Fitting a nanobody to an acyl carrier protein

The starting design is a nanobody that sits against a largely helical patch of a polyketide biosynthesis acyl carrier protein from Actinomycetes. Nothing here has been measured: all structures and effects on binding are computed.

Target: MNQVEQAVRAAIVEILPDLPAAEITRDKSLRDLGADSVDRVEIISLLLHRLERAEPISNFAHIPDIGALIEHLSRGNS

Starting nanobody: QVQLQESGGGLVQAGGSLRLSCAASGSISSIKIAGWYRQAPGKQREFVAISTPRLIYYAGSVKGRFTISRDNAKNTVYLQMNSLEPEDTAVYYCNVNYGEQFYWGQGTQVTVSA

In silico complex, binder last:
Amino acid sequence: MNQVEQAVRAAIVEILPDLPAAEITRDKSLRDLGADSVDRVEIISLLLHRLERAEPISNFAHIPDIGALIEHLSRGNS
Amino acid sequence: QVQLQESGGGLVQAGGSLRLSCAASGSISSIKIAGWYRQAPGKQREFVAISTPRLIYYAGSVKGRFTISRDNAKNTVYLQMNSLEPEDTAVYYCNVNYGEQFYWGQGTQVTVSA
């Protein structure tokens, strides 16, 4: 599991602490996992902070699932 | 439909302070999620600060100097900028999330002279 995927999983569990880690699969969206709109912004902002990314949170509005989220953040990694 | 108006920018000498304001109007009843971003000439827009119900984060370059705050009665978000440096020169944008939508202000210019 790469650094970006580890960070994504950790951020989701931190904001949604009752969610079993096994439910976090690449084909699911944050909404599928029970994240409301505030939860989703908080997960993304935590990720951007921890991965030291500067892009706006609004860039993530079109991302359909956790796999795409990991891929997007991996492209920003130099 | 949400409208954002930034104000408070201007020219300031290094070491000085400014307070930016972002007043929200339209159909928004209260701000839950707000952020500040900035764009220097020739650079990409970059994160400055965000405030959510659980979280407040700052970019490392501004932590300890900038403070995001809110006045819910005025439906306004602030960015207090202290100990300003020439590298802080940029157009500053506020951003709010309301429902599933992200709204941006038009921006306010901040110029910090040596």

Numbering runs sequentially along each chain and follows no antibody scheme. The nanobody's CDR2 lies along a target helix, with Thr52, Arg54 and Leu55 gathered around the target's Glu42. Ile33 of CDR1 covers the target's Val38 and Val41, while Glu100 of CDR3 pairs with the target's Arg31 and Arg40. Framework residues Tyr37, Phe47 and Trp104 meet the target between Ala54 and Ile57. Each trial makes substitutions in the current lead, initially this design, and is judged against it.

What happens on changing proline 53 to glutamine and leucine 55 to phenylalanine in CDR2?

Result: The pair is predicted to destabilize the complex greatly. In the lead, Pro53 rests on the target's Val38 and Leu55 on its Glu42. The variant cannot be placed reliably. Losing proline's rigid ring may loosen the loop, though the two effects are not separated.

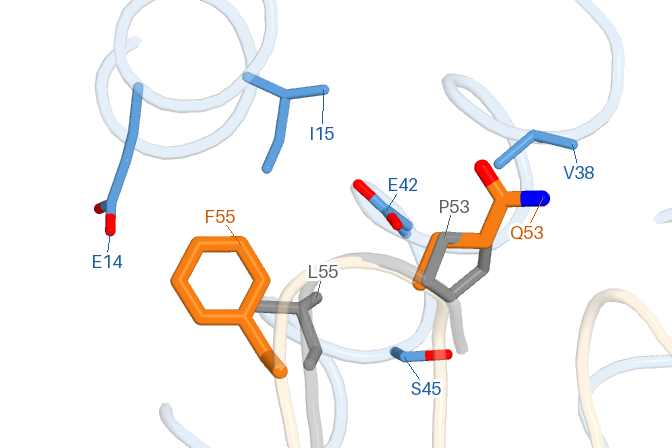
Positions 53 and 55 change to glutamine and phenylalanine near the target's Val38 and Glu42, with old side chains gray, new ones orange and target residues blue. These views use one predicted model apiece and draw its polar contacts as dashes; the discussion ignores those that don't recur across predictions.

How about tyrosine 57 to leucine in CDR2, with asparagine 97 to lysine in CDR3?

Result: This is predicted to be beneficial, and it becomes the current lead. Leu57 keeps tyrosine's contacts with the target's Ser45 and His49 but gives up Leu46. Where Asn97 only grazed the target's Ser37 and Val41, the longer lysine hydrogen bonds to the serine and lies against the valine. That extra reach may explain the gain.

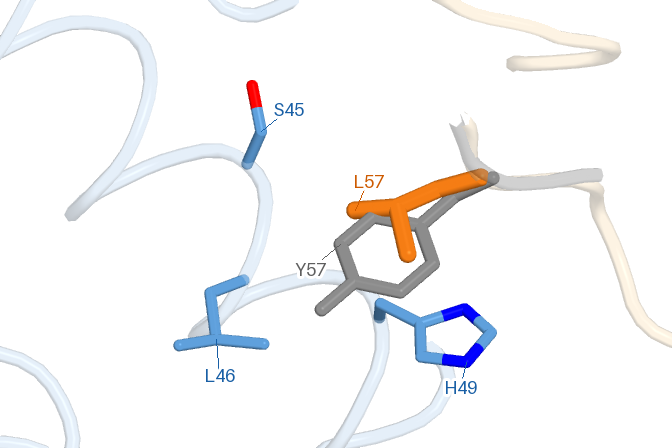
Leucine replaces Tyr57 beside the target's Ser45, Leu46 and His49.

What comes of proline 53 to histidine and phenylalanine 102 to valine?

Result: The prediction is strongly deleterious, and no dependable binding position emerges. Pro53 had touched the target's Val38, and Phe102 of CDR3 its Ile57 and Ser58. Histidine frees the backbone while valine shortens a hydrophobic side chain, so two separate patches may suffer.

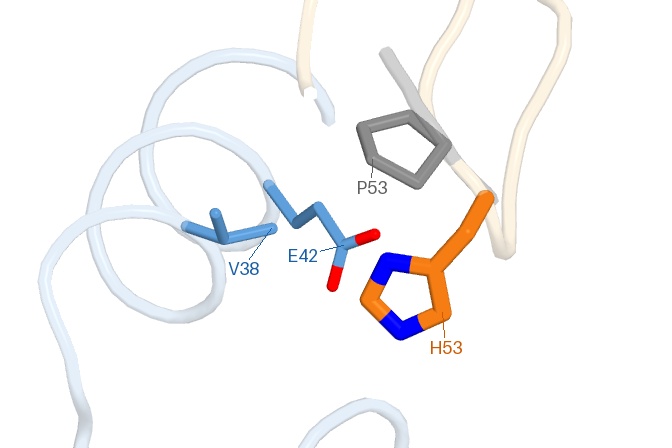
Histidine replaces Pro53 near the target's Val38 and Glu42.

And proline 53 to arginine with phenylalanine 102 to glutamine?

Result: These are predicted to destabilize the complex severely, leaving its arrangement uncertain. Both put polar groups where rings had met hydrophobic target residues, Val38 and Ile57, which is plausibly a poor exchange.

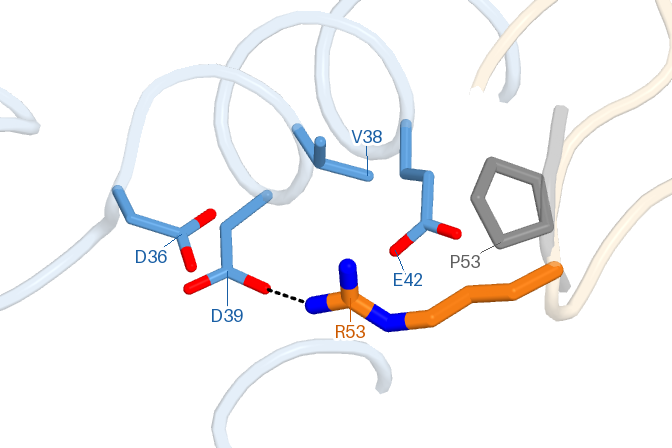
Arginine replaces Pro53 near the target's Asp36, Val38, Asp39 and Glu42.

How does CDR2 respond to isoleucine 50 to threonine, threonine 52 to asparagine and leucine 57 to methionine?

Result: The trio is predicted to be highly deleterious. The lead's Ile50 and Leu57 both touch the target's Ser45, and Thr52 hydrogen bonds to its Glu42. Reshaping all three may spoil the fit along the helix, but the variant docks too uncertainly to tell.

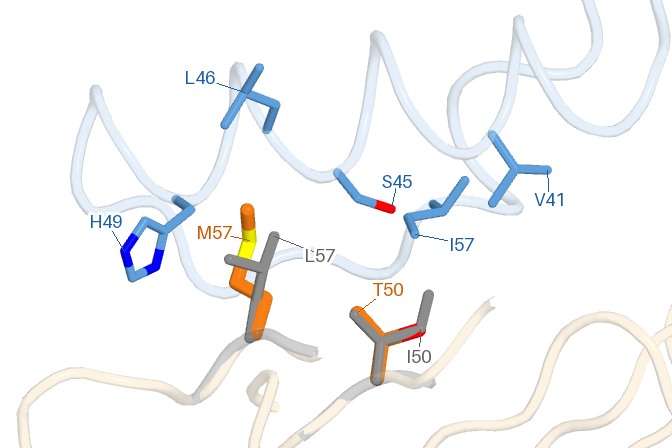
Thr50 and Met57, overlaid on the lead's pose, appear near the target's Val41, Ser45 and His49.

What about tyrosine 58 to valine and phenylalanine 102 to histidine?

Result: This is predicted to destabilize the complex. The contacts offer little explanation: Val58 brushes the target's His49 as tyrosine did, and His102 still meets its Ile57 and Ser58. The more polar ring may be a poorer partner for isoleucine.

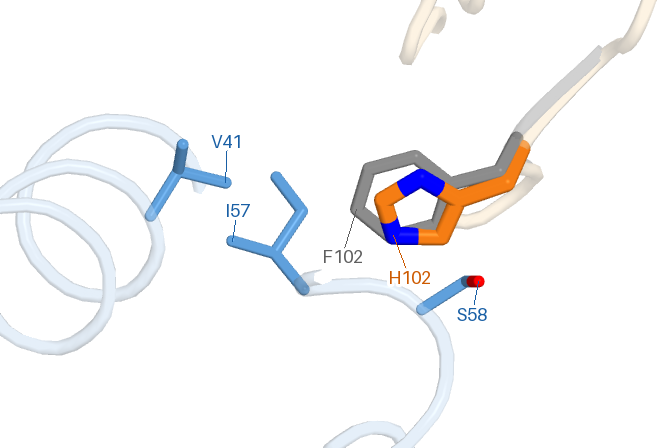
Histidine replaces Phe102 near the target's Val41, Ile57 and Ser58.

What if proline 53 to arginine comes with glutamate 100 to leucine?

Result: The combination is predicted to be very deleterious. Arg53 keeps contact with the target's Val38 and adds a salt bridge to its Asp39, but Leu100 cannot replace glutamate's bridge to the target's Arg40. Although the binder's Phe102 picks up the target's Val41, framework residues Tyr37 and Phe47 lose their hydrogen bonds to the target backbone. The whole nanobody seems to shift, at a cost the new salt bridge does not repay.

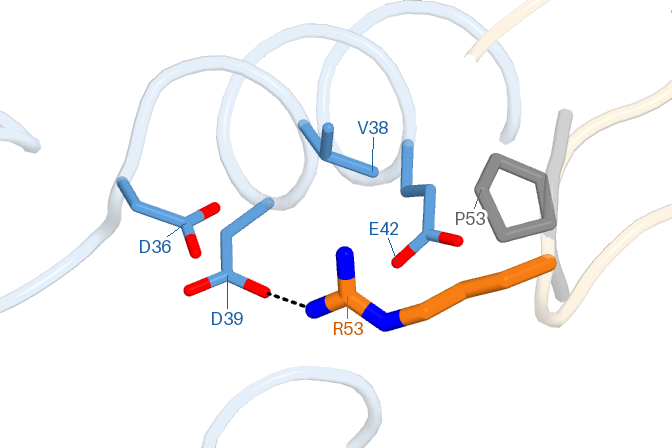
Arg53 takes proline's place by the target's Val38 and Asp39.

What follows from leucine 55 to isoleucine, leucine 57 to glycine and glutamate 100 to tyrosine?

Result: A large destabilization is predicted, with no trustworthy pose. Glycine removes the side chain that met the target's Ser45 and His49, tyrosine removes the charge facing its Arg40, and isoleucine changes the shape against its Glu42. Any of these could contribute.

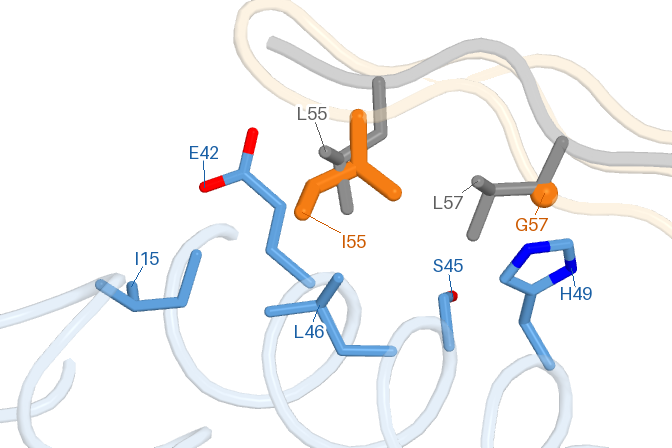
Isoleucine and glycine replace Leu55 and Leu57 along the target's Glu42, Ser45 and His49.

How do arginine 54 to serine and leucine 55 to threonine fare?

Result: They are predicted to be strongly deleterious, and the nanobody finds no clear placement. Arg54 had formed salt bridges with the target's Asp39 and Glu42 and hydrogen bonded to the backbone of its Ile15. Serine lacks the charge and reach for this, and threonine likely covers Glu42 less well than leucine.

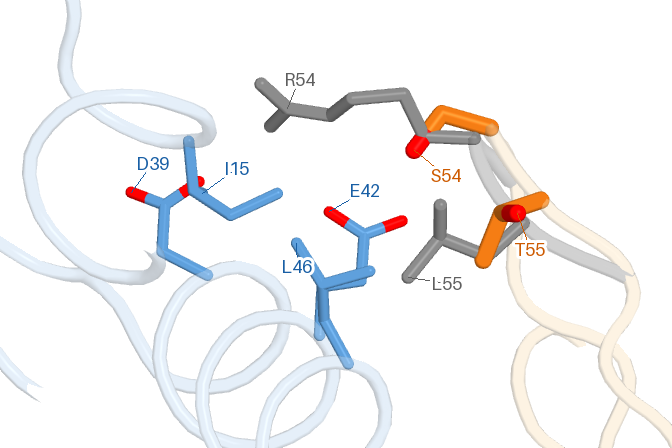
Ser54 and Thr55, overlaid on the lead's pose, appear near the target's Ile15, Asp39 and Glu42.

What about leucine 55 to phenylalanine with lysine 97 to leucine?

Result: The pair is predicted to stabilize the complex and is carried forward as the current lead. Phe55 stays against the target's Glu42. Leu97 gives up lysine's Val41 contact and hydrogen bond to Ser37, resting on that target serine instead. The binder's Arg45 and Phe102 gain contacts with the target's Pro56 and Val41, respectively, suggesting a snugger fit overall. Since Phe55 is accommodated here, glutamine 53 looks the likelier problem in the first trial.

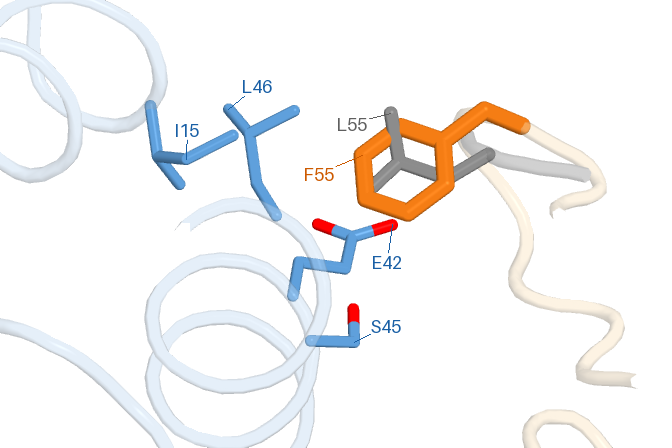
Phenylalanine replaces Leu55 near the target's Glu42, Ser45 and Leu46.

What is the effect of isoleucine 33 to tyrosine and glycine 99 to threonine?

Result: A sharply deleterious effect is predicted. Tyr33 keeps the target's Val41 but trades Val38 for Ile57, while Thr99 loses glycine's backbone hydrogen bond to the target's Ser37. New contacts appear elsewhere, including a hydrogen bond from the binder's Glu100 to that serine, but Phe102 leaves the target's Ser58. The added bulk may push the loops out of place.

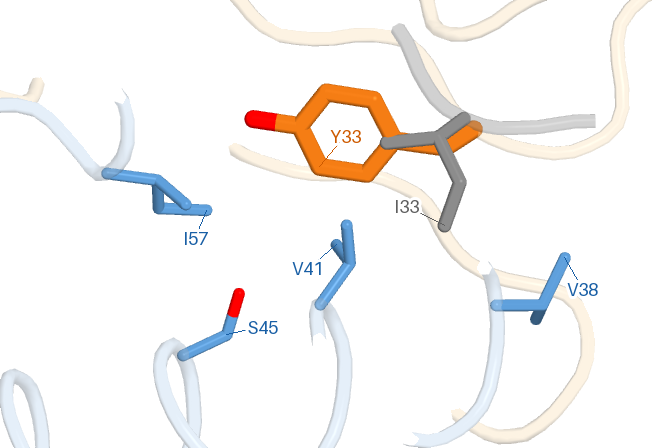
Tyrosine replaces Ile33 near the target's Val38, Val41 and Ile57.

And arginine 54 to phenylalanine, glycine 99 to alanine and glutamate 100 to isoleucine?

Result: Together they are predicted to destabilize the complex greatly. Phe54 still lies against the target's Ile15 and Glu42, and Ala99 keeps the backbone bond to its Ser37. Gone are the salt bridges to the target's Glu42, Arg31 and Arg40, along with the binder Arg45's contact with Pro56. Lost charge pairing is the likeliest cause.

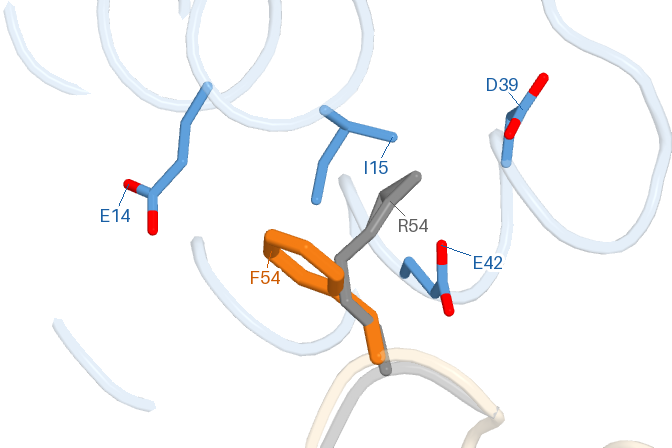
Phenylalanine replaces Arg54 near the target's Ile15, Asp39 and Glu42.

What happens with arginine 54 to methionine and leucine 57 to glutamine?

Result: This is predicted to be deleterious. Methionine preserves arginine's packing and backbone hydrogen bond, but not its salt bridge to the target's Glu42. Gln57 stays against the target's His49 and now hydrogen bonds to its Ser45. Shape alone appears not to replace the charge at 54, though glutamine may share the cost.

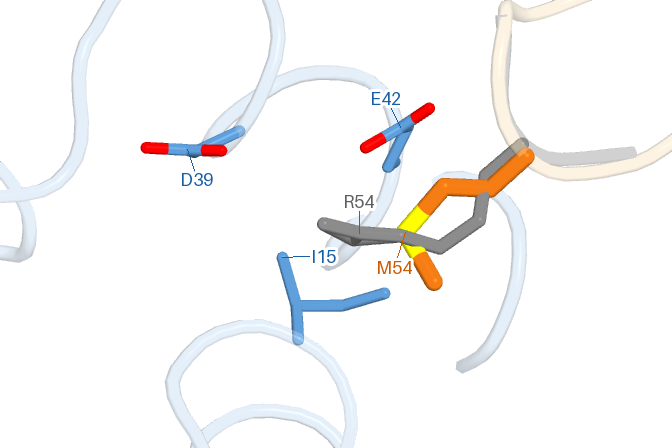
Methionine replaces Arg54 near the target's Ile15, Asp39 and Glu42.

How about leucine 57 to serine and glutamate 100 to arginine?

Result: The prediction is a large destabilization. Ser57 exchanges leucine's packing for a hydrogen bond to the target's His49. Arg100 abandons glutamate's salt bridges and brings a positive charge close to the target's Arg31, probably turning attraction into repulsion. The binder's Arg45 also leaves the target's Pro56.

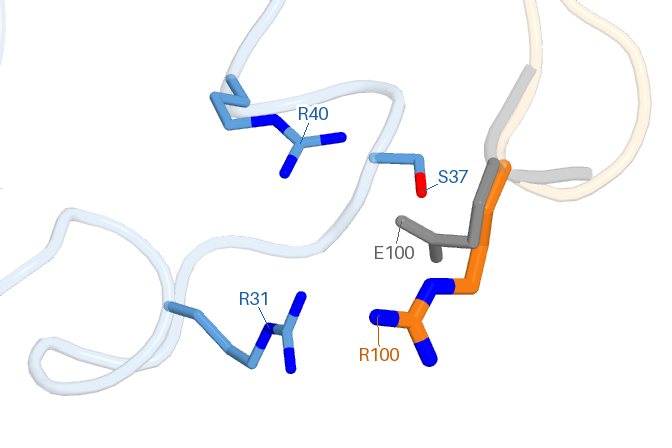
Arginine replaces Glu100 near the target's Arg31, Ser37 and Arg40.

What comes of threonine 52 to tyrosine and glutamate 100 to serine?

Result: These are predicted to be highly deleterious, with no reliable docking. Tyrosine may be too large for the spot where threonine bonds to the target's Glu42, and serine offers no charge to its Arg31 and Arg40.

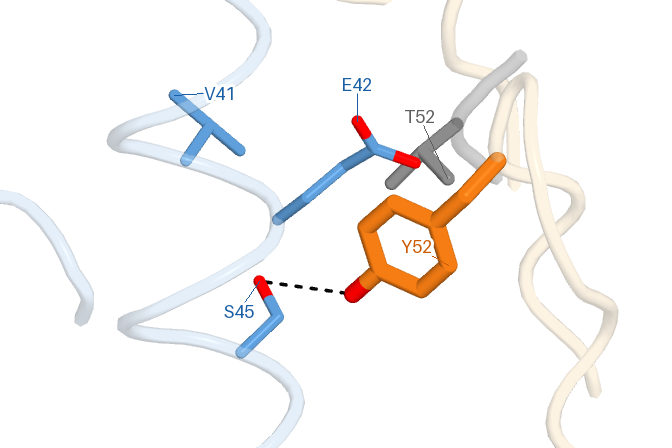
Tyrosine replaces Thr52 near the target's Val41, Glu42 and Ser45.

What about isoleucine 28 to glycine, tyrosine 98 to isoleucine and phenylalanine 102 to leucine?

Result: The set is predicted to be beneficial and becomes the current lead. Positions 28 and 98 make no lasting target contact before or after. Leu102 keeps the target's Ile57 and Ser58 but releases Val41. The binder's Leu97 now reaches the target's Val38 and Trp104 its Ser58, while Glu100 loses its bridge to Arg31. A smaller hydrophobic residue at 102 may let its neighbors settle closer, though no substitution can be credited alone.

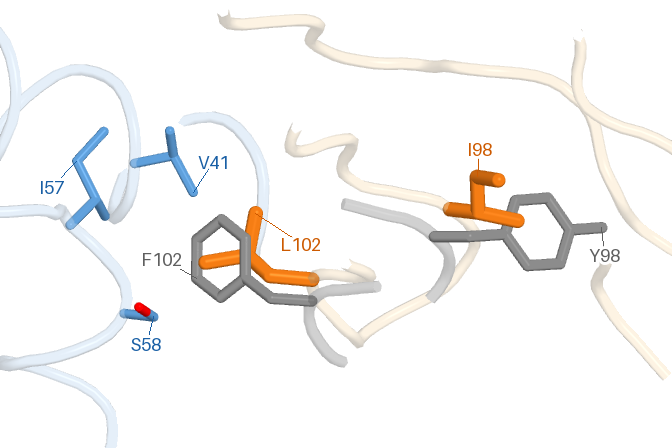
Leu102 and Ile98 replace phenylalanine and tyrosine, shown with the target's Val41, Ile57 and Ser58.

How do threonine 52 to lysine and phenylalanine 55 to leucine fare?

Result: They are predicted to destabilize the complex severely, and the pose is unresolved. Lysine might seem a natural partner for the target's Glu42, but may not fit where threonine hydrogen bonds to it. Leucine also removes a ring that by now spans the target's Glu42, Ser45 and Leu46.

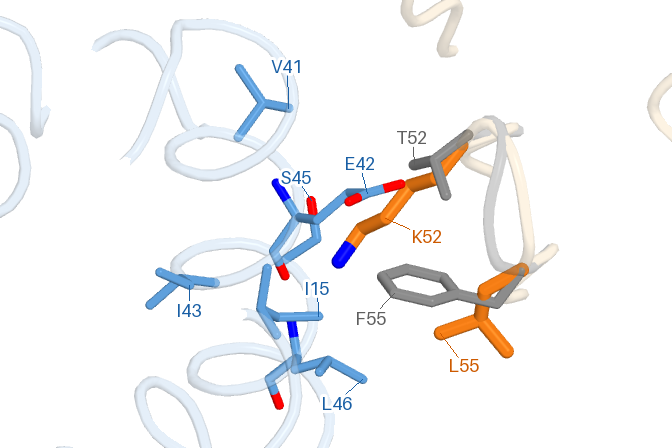
Lys52 and Leu55, overlaid on the lead's pose, appear near the target's Glu42, Ser45 and Leu46.

What follows from phenylalanine 55 to isoleucine and leucine 57 to arginine?

Result: The pair is predicted to be strongly deleterious. Arg57 hydrogen bonds to the target's Ser45 and His49, but positions 50, 55 and 57 all stop packing against that serine, and the binder's Arg45 leaves the target's Pro56. The new bonds apparently do not make up for the lost close fit.

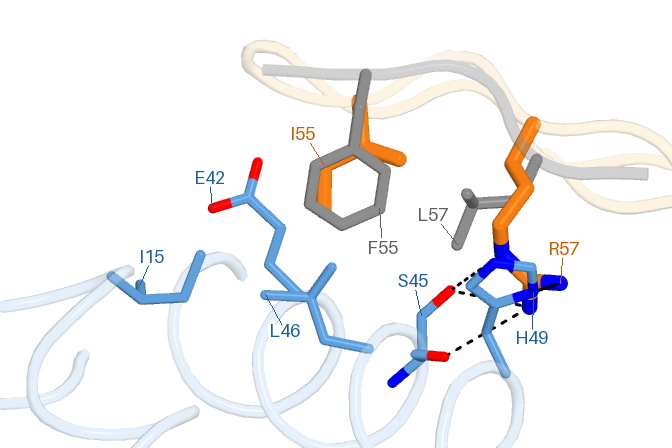
Isoleucine and arginine replace Phe55 and Leu57 along the target's Glu42, Ser45, Leu46 and His49.

The best design is therefore the lead carrying Gly28, Phe55, Leu57, Leu97, Ile98 and Leu102. It is predicted to be far more favorable than the start, with a confidently modelled interface.

Final nanobody: QVQLQESGGGLVQAGGSLRLSCAASGSGSSIKIAGWYRQAPGKQREFVAISTPRFILYAGSVKGRFTISRDNAKNTVYLQMNSLEPEDTAVYYCNVLIGEQLYWGQGTQVTVSA

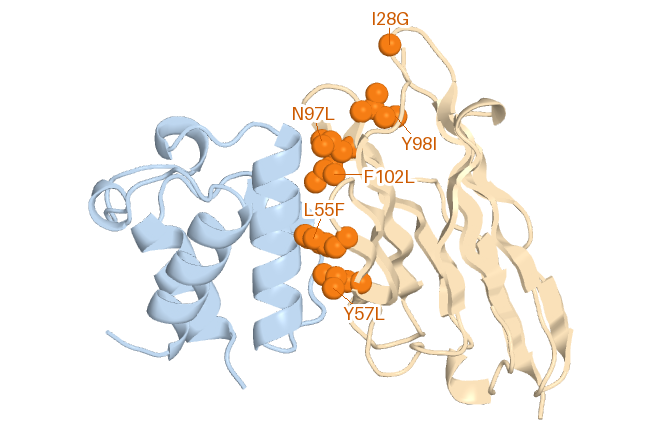
The final complex shows the target in pale blue and the nanobody in pale orange, with side chains that differ from the start as orange spheres.

For this target, the predictions favor close hydrophobic packing anchored by well-placed charges. Keep the binder's Arg54 facing the target's Asp39 and Glu42, and Glu100 facing its Arg40. Keep small Thr52 bonded to the target's Glu42, rigid Pro53 on its Val38, Ile33 over its Val38 and Val41, and Gly99 beside its Ser37. Ile50, Phe55 and Leu57 suit the target helix around Ser45, while leucines at 97 and 102 suit the target's Val38 and Ile57, respectively. Framework residues Tyr37, Arg45, Phe47 and Trp104 hold the target's stretch from Ala54 to Ser58.

The predictions disfavor removing either anchoring charge, replacing Pro53, adding bulk at 33 or 52, and trading packing at 57 for hydrogen bonds. Because every trial combines substitutions, these preferences for individual positions remain inferences.